The target is the phosphocarrier protein HPr, from the Terrabacteria group.

Target sequence: MRRFTYIVTDEMGIHARPAGALAREARKYSSRVTISAKGASKSAKDVFGLLGMGITRGMEITVSCEGPDEKQAAQELESFMERNL

Starting binder sequence: SEIDVEAAMQEINFRLAEVYLLLERGDVEKAARLMEDIKPENRRYRREALRQARRSRKSARENRRIVRNLAKQVKEAQEDVEEAARREARRR

Backbone model:
């Protein structure tokens, strides 16, 4: 398992556009990708689940990657979030 | 009862996510049609939220911020749909 945390900087939080982009990026990897915030956890590959979490600017989220490509998934997803969230 | 601004925002957010899924699949026409449903719905919710805000200054600040952010998201999606349509037209 590989895990990292990220503080959302986008003024609108994880809204539809970045949620869709994140889910698409996460689907590139075989590993299970889980976003945790506010005591809830959802798959990053599920755009509607992500939106339902209500993640806003300044909120710290935890991303967990577990699977055969977990190192690459965590590295690329952290870079993706820095560019897009 | 009064409009639940957060619930209305969530409904619009889910519909915007559908727009982006359609764009990912190349269904530009369906994405554009869905945006034509979303825009008047967003305008209606905005009008109701602002009417509600006139009754309380604390609610007014919250509602104005939510409405502003939602309007930005709708504009963002409309621009992305229009760009996708232009790309599709050039390929044809």
């Amino acid at each position: 398992m590989r895990r990292f945390t990220y503080i959302v900087t986008d003024e609108m939080g994880i809204h539809a556009r970045p949620a869709g982009a994140l889910a698409r990026e996460a689907r590139k990897y075989s590993s299970r990708v889980t976003i945790s915030a506010k005591g809830a956890s959802k798959s990053a590959k599920d755009v509607f689940g992500l939106l339902g979490m209500g993640i806003t600017r300044g909120m710290e989220i935890t991303v967990s990657c577990e699977g055969p490509d977990e190192k690459q998934a965590a590295q690329e997803l952290e870079s993706f979030m820095e560019r897009n969230l | 009862s009064e409009i639940d601004v957060e619930a209305a925002m969530q409904e619009i957010n889910f519909r915007l996510a559908e727009v982006y899924l359609l764009l990912e699949r190349g269904d530009v026409e369906k994405a554009a049609r869905l945006m034509e449903d979303i825009k008047p719905e967003n305008r209606r919710y905005r009008r109701e939220a602002l009417r509600q805000a006139r009754r309380s200054r604390k609610s007014a600040r919250e509602n104005r911020r939510i409405v502003r952010n939602l309007a930005k998201q709708v504009k963002e999606a409309q621009e992305d749909v229009e760009e996708a349509a232009r790309r599709e037209a050039r390929r044809r």

All structures and binding outcomes described here are computational predictions, not measurements.

Trial 1. Affinity annotation (A17V): a predicted decline from the parent sequence, here the starting binder. In the binder's first helix, A17 rests against target F48. Valine meets target A16 and V47 instead, and binder L21 loses its own contact with V47. A branched side chain may fit this hydrophobic spot less well than a methyl group, and valine is also less suited to a helix. The parent sequence is kept.

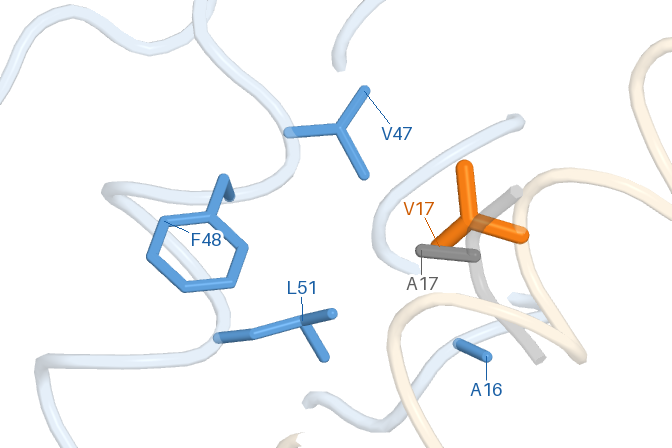
A17V beside target A16, V47, F48 and L51, with the old side chain in gray, the new one in orange and target residues in blue. Only one of the repeated predictions is pictured each time, with dashes for its possible hydrogen bonds; the text goes by what most predictions agree on, which may be fewer bonds.

Trial 2. F14L+E24S+E76L: a much worse binder, by prediction. In the first helix, binder F14 lies against target F48 and L51, whereas leucine reaches only L51. Serine at 24 gives up the salt bridge to target R27 and only grazes target R24. In the third helix, leucine at 76 stays against target R17 but cannot form the glutamate's salt bridge to it or its hydrogen bond to target H15. Binder L21 also loses target V47. These losses cannot be weighed separately, and the set is discarded.

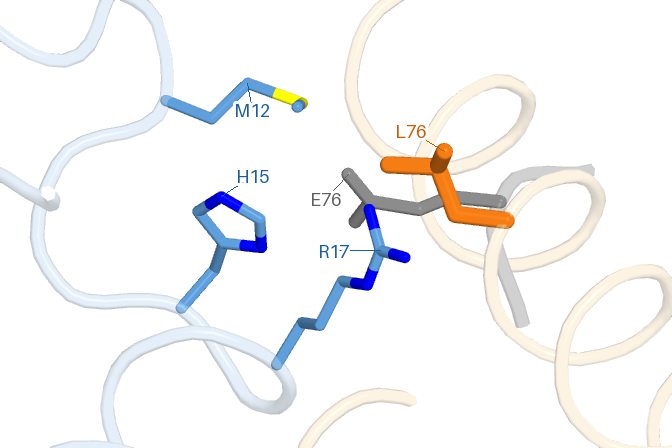
E76L, shown with target M12, H15 and R17.

Trial 3. E24Y+E76Q+D80Y leaves the design a far weaker binder in the prediction. Tyrosine at 24 lies along target G20, A21 and R24, without the salt bridge to R27. Glutamine at 76 retains the hydrogen bond to target H15, but neither it nor tyrosine at 80 can pair by charge with target R17, although both touch it. Binder A17 and L21 also come away from target F48. Stripping acids from opposite an arginine-rich helix is a plausible cause, as is the disturbed hydrophobic contact. None of the mutations is retained.

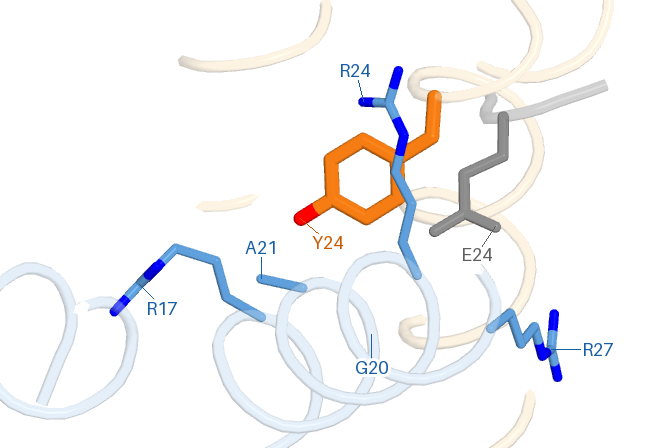
E24Y, shown with target R17, G20, A21, R24 and R27.

Trial 4. What L16I+A17L+Y20F produces is weaker predicted binding. Isoleucine at binder position 16 sits more firmly against target A16, and leucine at 17 extends from target F48 to V47 and L51. Phenylalanine at 20 keeps the tyrosine's contacts with target A16 and R17. The added contact does not explain the decline. Together with A17V, the result suggests that position 17 prefers a small residue, though the other mutations may contribute. The parent sequence stands.

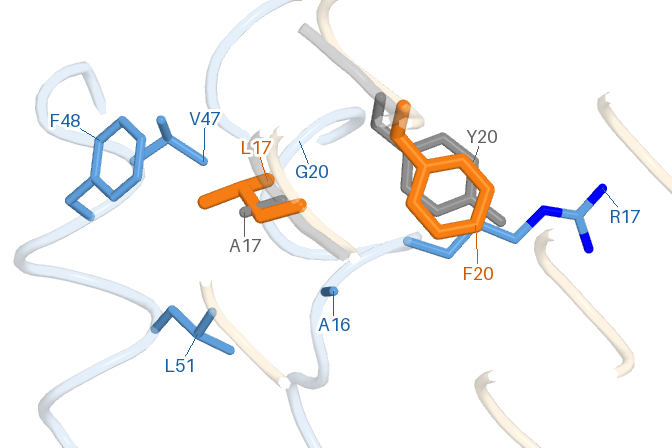
A17L and Y20F, shown with target A16, R17, G20, V47, F48 and L51.

Trial 5. N13D+L16M+E24D is likely, relative to the parent sequence, to be detrimental to binding. Binder N13 only brushes target A16 and L51, while aspartate meets target H15 and hydrogen bonds to the backbone of A16. Methionine at 16 remains as marginal as the leucine. The shorter acid at 24 pairs with target R24 in place of R27. Elsewhere, binder L21 loses target V47, and binder E76 loses its hydrogen bond to H15. The new polar contacts apparently do not make up for these changes, and the set is dropped.

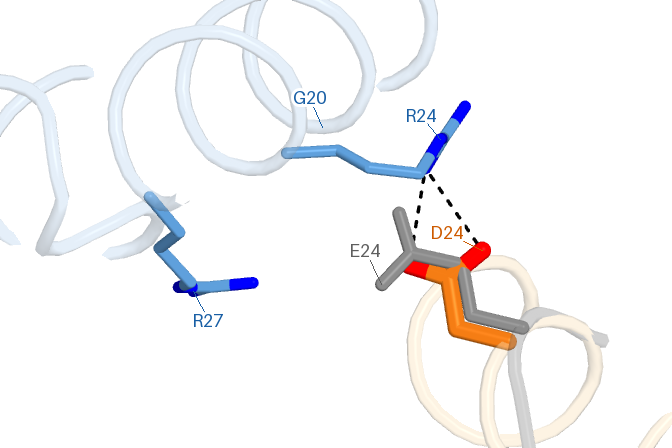
E24D, shown with target G20, R24 and R27.

Trial 6. Affinity annotation (F14R+R65L+Q73H): a computed decline from the parent sequence. Arginine at binder position 14 still touches target F48 but not L51, and it brings a charge to a hydrophobic patch. In the third helix, histidine at 73 keeps the glutamine's contacts with target M12 and H15, while position 65 has no stable contact in either form. Losing the phenylalanine is a reasonable but unisolated explanation. The mutations are not carried forward.

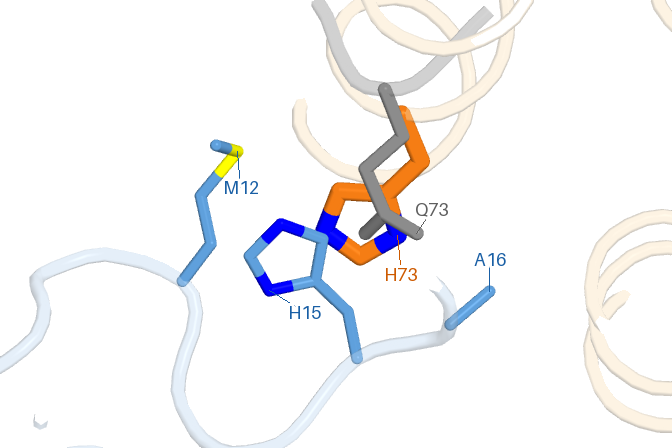
Q73H, shown with target M12, H15 and A16.

Trial 7. E76M: essentially no change in predicted binding. Binder E76 forms a hydrogen bond to target H15 and a salt bridge to target R17. Methionine can form neither of these, but lies against both residues. Its long, flexible side chain may recover through nonpolar contact what the carboxylate provided. The charge at 76 thus appears dispensable, and its removal alone is unlikely to account for trials 2 and 3. The parent sequence keeps E76.

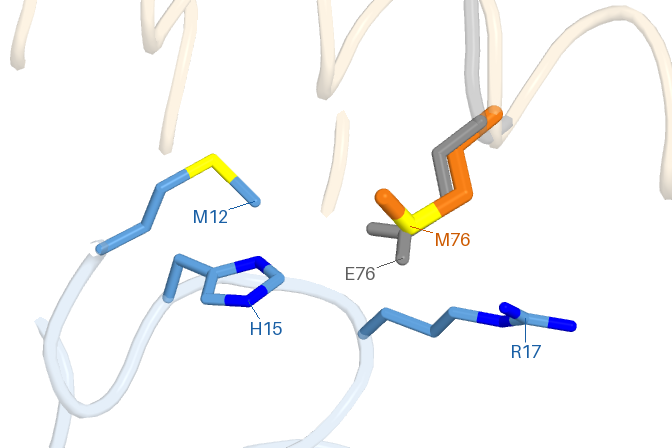
E76M, shown with target M12, H15 and R17.

Trial 8. N13M leaves the design a stronger binder in the prediction. The asparagine, in the binder's first helix, makes only glancing contact with target A16 and L51. Methionine settles against H15, in a target loop. Aspartate also reached H15 in trial 5, within a set that fared worse, so the benefit may depend on covering the ring with a nonpolar side chain. Methionine's greater preference for helices could also help. This variant becomes the parent sequence.

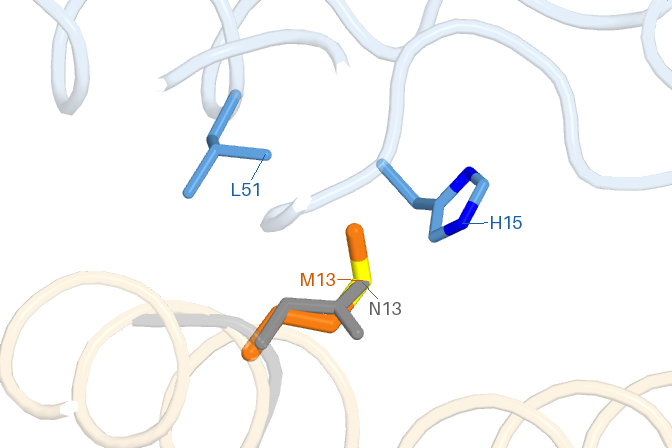
N13M, shown with target H15 and L51.

Trial 9. What N69L produces is much weaker predicted binding. In the parent sequence, N69 of the third helix lies at the edge of the interface, lightly touching target M12. With leucine there, the binder can no longer be placed reliably on the target, so no new contacts can be described. So light a contact does not explain so large an effect. N69 is retained.

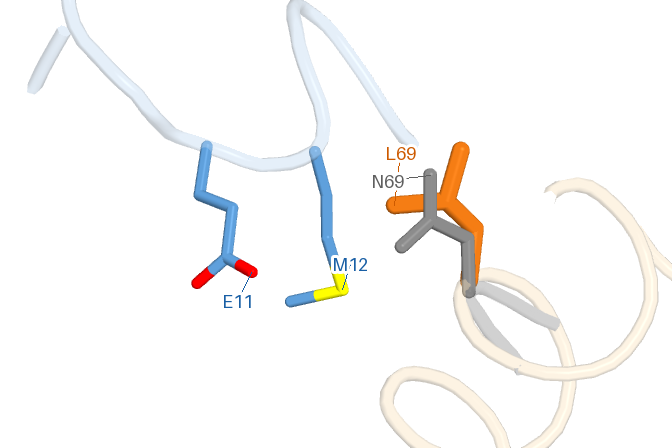
N69L, with the variant overlaid on the parent sequence's pose, beside target E11 and M12.

Trial 10. F14L is likely to be detrimental to binding, compared with the parent sequence. Leucine still touches both target F48 and L51, but binder E18, one helical turn away, loses its contact with F48. With the mutation isolated, hydrophobic character alone appears insufficient at this position. The broad aromatic ring probably fits the patch better and may help hold neighboring residues against it. F14 stays.

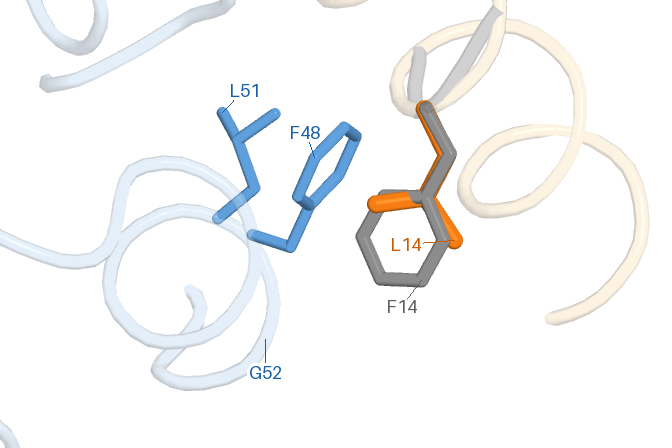
F14L, shown with target F48, L51 and G52.

Trial 11. Affinity annotation (L16V+E18V+E24D): a modelled decline from the parent sequence. Valine at binder position 16 makes fuller contact with target A16, valine at 18 keeps the contact with target F48, and binder M13 gains target L51. As in trial 5, aspartate at 24 forms its salt bridge with target R24 instead of R27. Losing the reach to R27 may be costly, but so may placing two β-branched residues in the first helix. The parent sequence is unchanged.

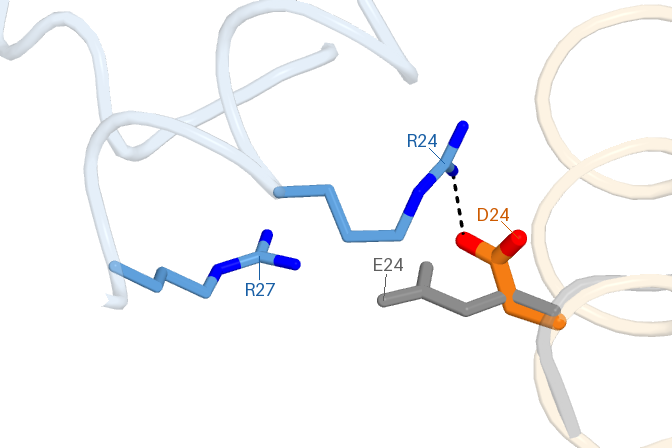
E24D, shown with target R24 and R27.

Trial 12. R92Q: no appreciable change in computed binding. This is the binder's C-terminal residue, in a loop, and neither arginine nor glutamine makes a lasting contact with the target. Removing a charge this far from the interface appears to matter little, and the mutation is not adopted.

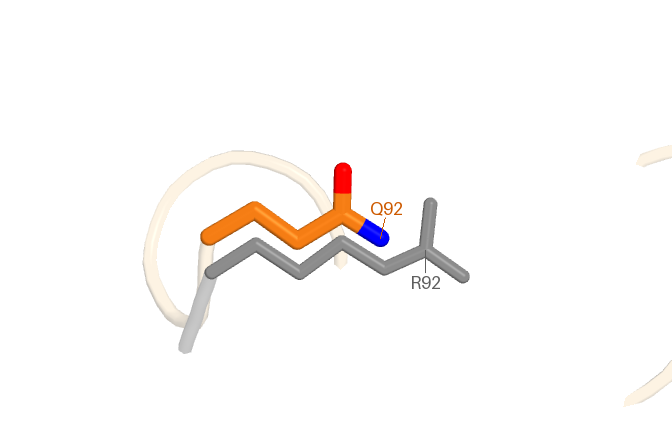
R92Q, with no target residue near enough to be drawn.

Trial 13. F14L+R44E+K72L leaves the design a weaker binder, as modelled. Leucine at 14 again touches target F48 and L51. Position 44, in the binder's second helix, makes no stable target contact with either charge. In the third helix, leucine at 72 stays against target M12 but gives up the lysine's salt bridge to target E11. Because F14L is unfavorable by itself, the result says little about the other two mutations. The set is discarded.

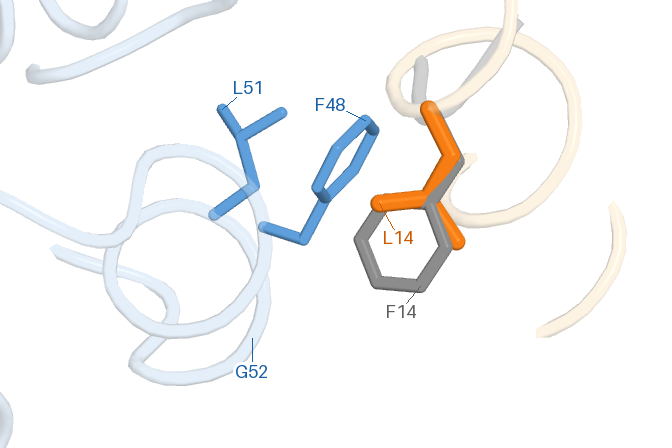
F14L, shown with target F48, L51 and G52.

Trial 14. What M9R+Q10L+K72L produces is tighter predicted binding. Binder position 9 has no stable target contact before or after, and leucine at 10 skims target L51 and G52 just as the glutamine did. Leucine at 72 loses the salt bridge to target E11 and only grazes M12. Meanwhile, binder E24 gains a salt bridge to target R24, alongside the one to R27. That pairing may contribute, but the contacts at the mutated positions do not explain the gain, and no single mutation can be credited. All three enter the parent sequence.

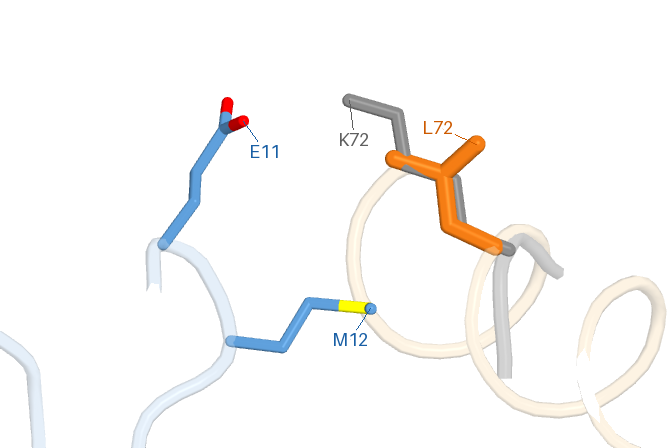
K72L, shown with target E11 and M12.

Trial 15. F14L is likely, relative to the new parent sequence, to be strongly detrimental to binding. This time leucine keeps target F48 but loses L51, and the binder shifts on the target. Binder E18 comes away from F48, and binder E24 loses its salt bridge to target R24. These effects along the first helix suggest that the aromatic ring helps set the position of the whole helix. F14 is again retained.

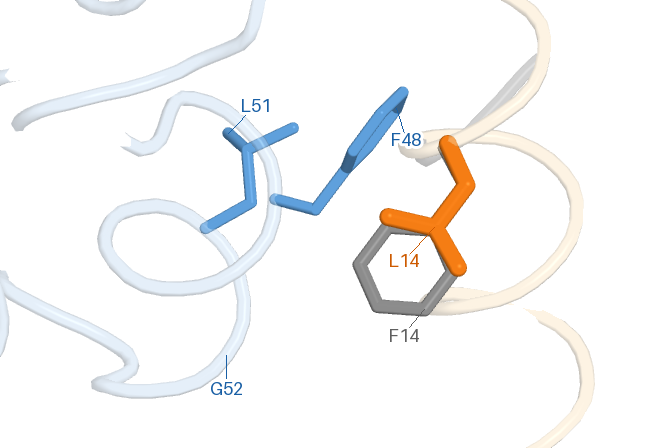
F14L, shown with target F48, L51 and G52.

Trial 16. Affinity annotation (Q73L): a large predicted decline from the parent sequence. Leucine contacts target M12 and H15, as binder Q73 does. However, binder E76 loses its hydrogen bond to H15, and binder E18 loses target F48. Since E76M dispensed with that hydrogen bond at no evident cost, its loss is an incomplete explanation. Glutamine's unbranched shape and polar tip may seat the third helix better against this target loop. Q73 is kept.

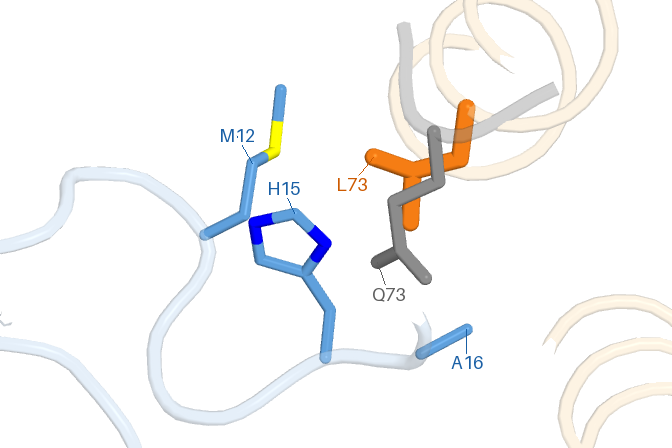
Q73L, shown with target M12, H15 and A16.

Trial 17. L10W: about the same predicted binding. Binder L10 only skims target L51 and G52, whereas tryptophan lies against G52, where the absence of a side chain leaves room for a ring. Binder L21 gains target V47, but binder M13 loses target H15 and binder E24 loses its salt bridge to target R24. The gains and losses may offset each other. The parent sequence keeps L10.

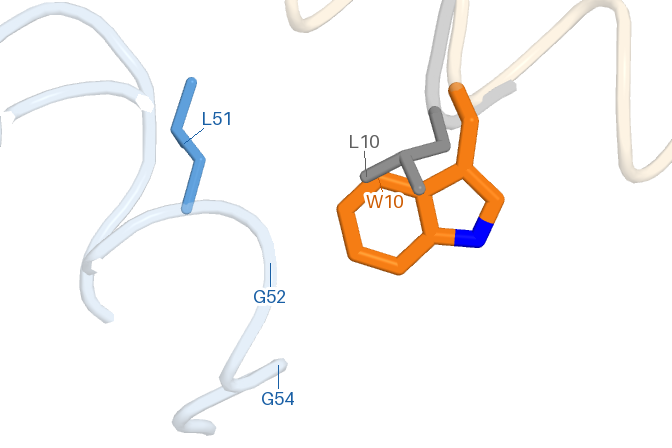
L10W, shown with target L51, G52 and G54.

Trial 18. A8G+F14L+N69L leaves the design a far weaker binder in the prediction. Before mutation, binder A8 has no stable target contact, F14 lies against target F48 and L51, and N69 brushes target E11 and M12. The variant yields no dependable bound arrangement. This echoes N69L alone, while F14L is also unfavorable by itself and glycine may loosen the first helix. The set is dropped.

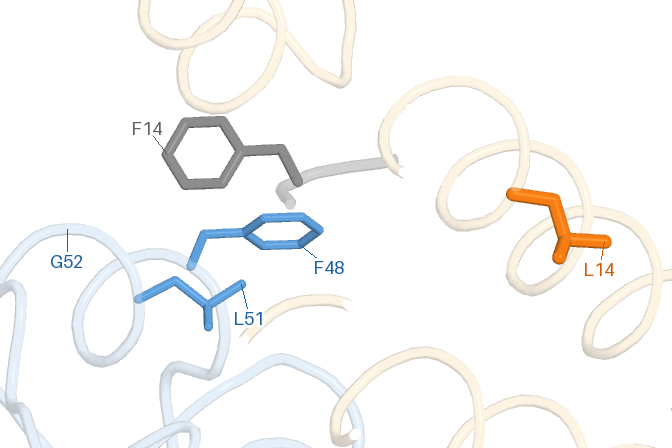
F14L, with the variant overlaid on the parent sequence's pose, beside target F48, L51 and G52.

Trial 19. What L72E produces is essentially unaltered predicted binding. Glutamate, like leucine, makes only light contact with target M12, and binder E18 loses its contact with target F48 without evident penalty. Position 72 appears tolerant, which suggests that the gain in trial 14 does not depend on a hydrophobic residue here. The mutation is not adopted.

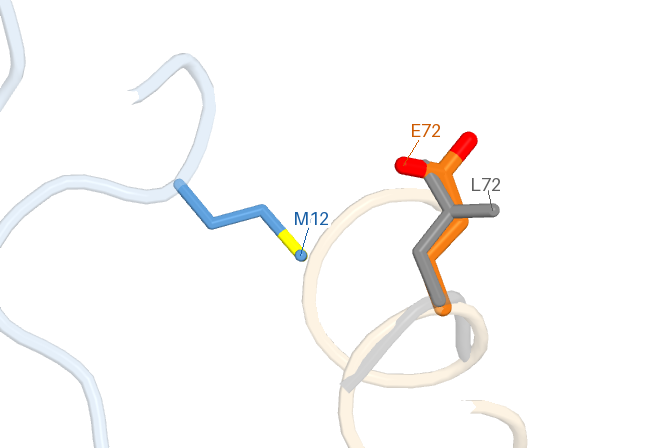
L72E, shown with target M12.

The best design overall is the variant from trial 14, which carries M9R+Q10L+N13M+K72L relative to the start. It is predicted to bind far better than the starting binder, and its interface is modelled with confidence.

Final binder sequence: SEIDVEAARLEIMFRLAEVYLLLERGDVEKAARLMEDIKPENRRYRREALRQARRSRKSARENRRIVRNLALQVKEAQEDVEEAARREARRR

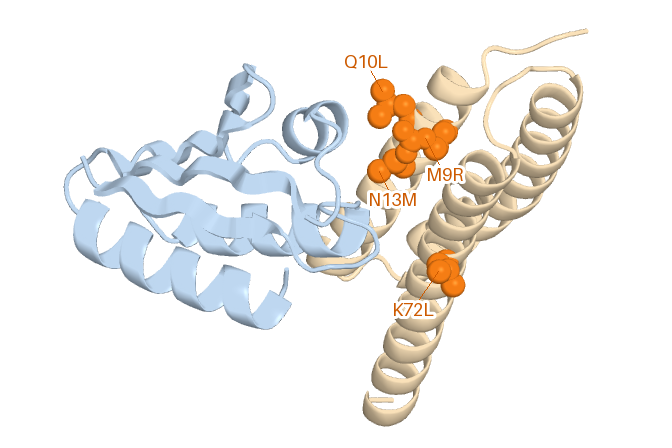
The whole final complex, with the target in pale blue, the binder in pale orange and side chains that differ from the start as orange spheres.

The predictions favor a binder whose first helix covers the target's hydrophobic patch at F48 and L51. Phenylalanine at binder position 14 is the best-supported requirement, with a small alanine at 17 and with E18 and L21 also bordering F48. Methionine at 13 supplies a nonpolar surface for target H15. Binder Y20 lies against target A16 and R17, although it is never varied alone.

Opposite the target's arginines, the favored design carries acids: binder E24 reaches target R24 and R27, and binder D80 pairs with target R17. Every variant replacing either is predicted to bind less well, though always in company with other mutations. In the third helix, the predictions favor the polar amides N69 and Q73 beside the target loop bearing M12 and H15, while position 76 accepts glutamate or methionine against H15 and R17. Positions 10, 72 and 92 tolerate the single substitutions tried, and a salt bridge to target E11 appears unnecessary.

The changes the predictions disfavor most clearly are leucine at binder positions 14, 69 or 73 and valine at 17. Larger residues at 17 and shorter or uncharged ones at 24 also look unpromising. Added hydrophobic contact is not a dependable gain against this target, particularly when it disturbs the fit of neighboring residues.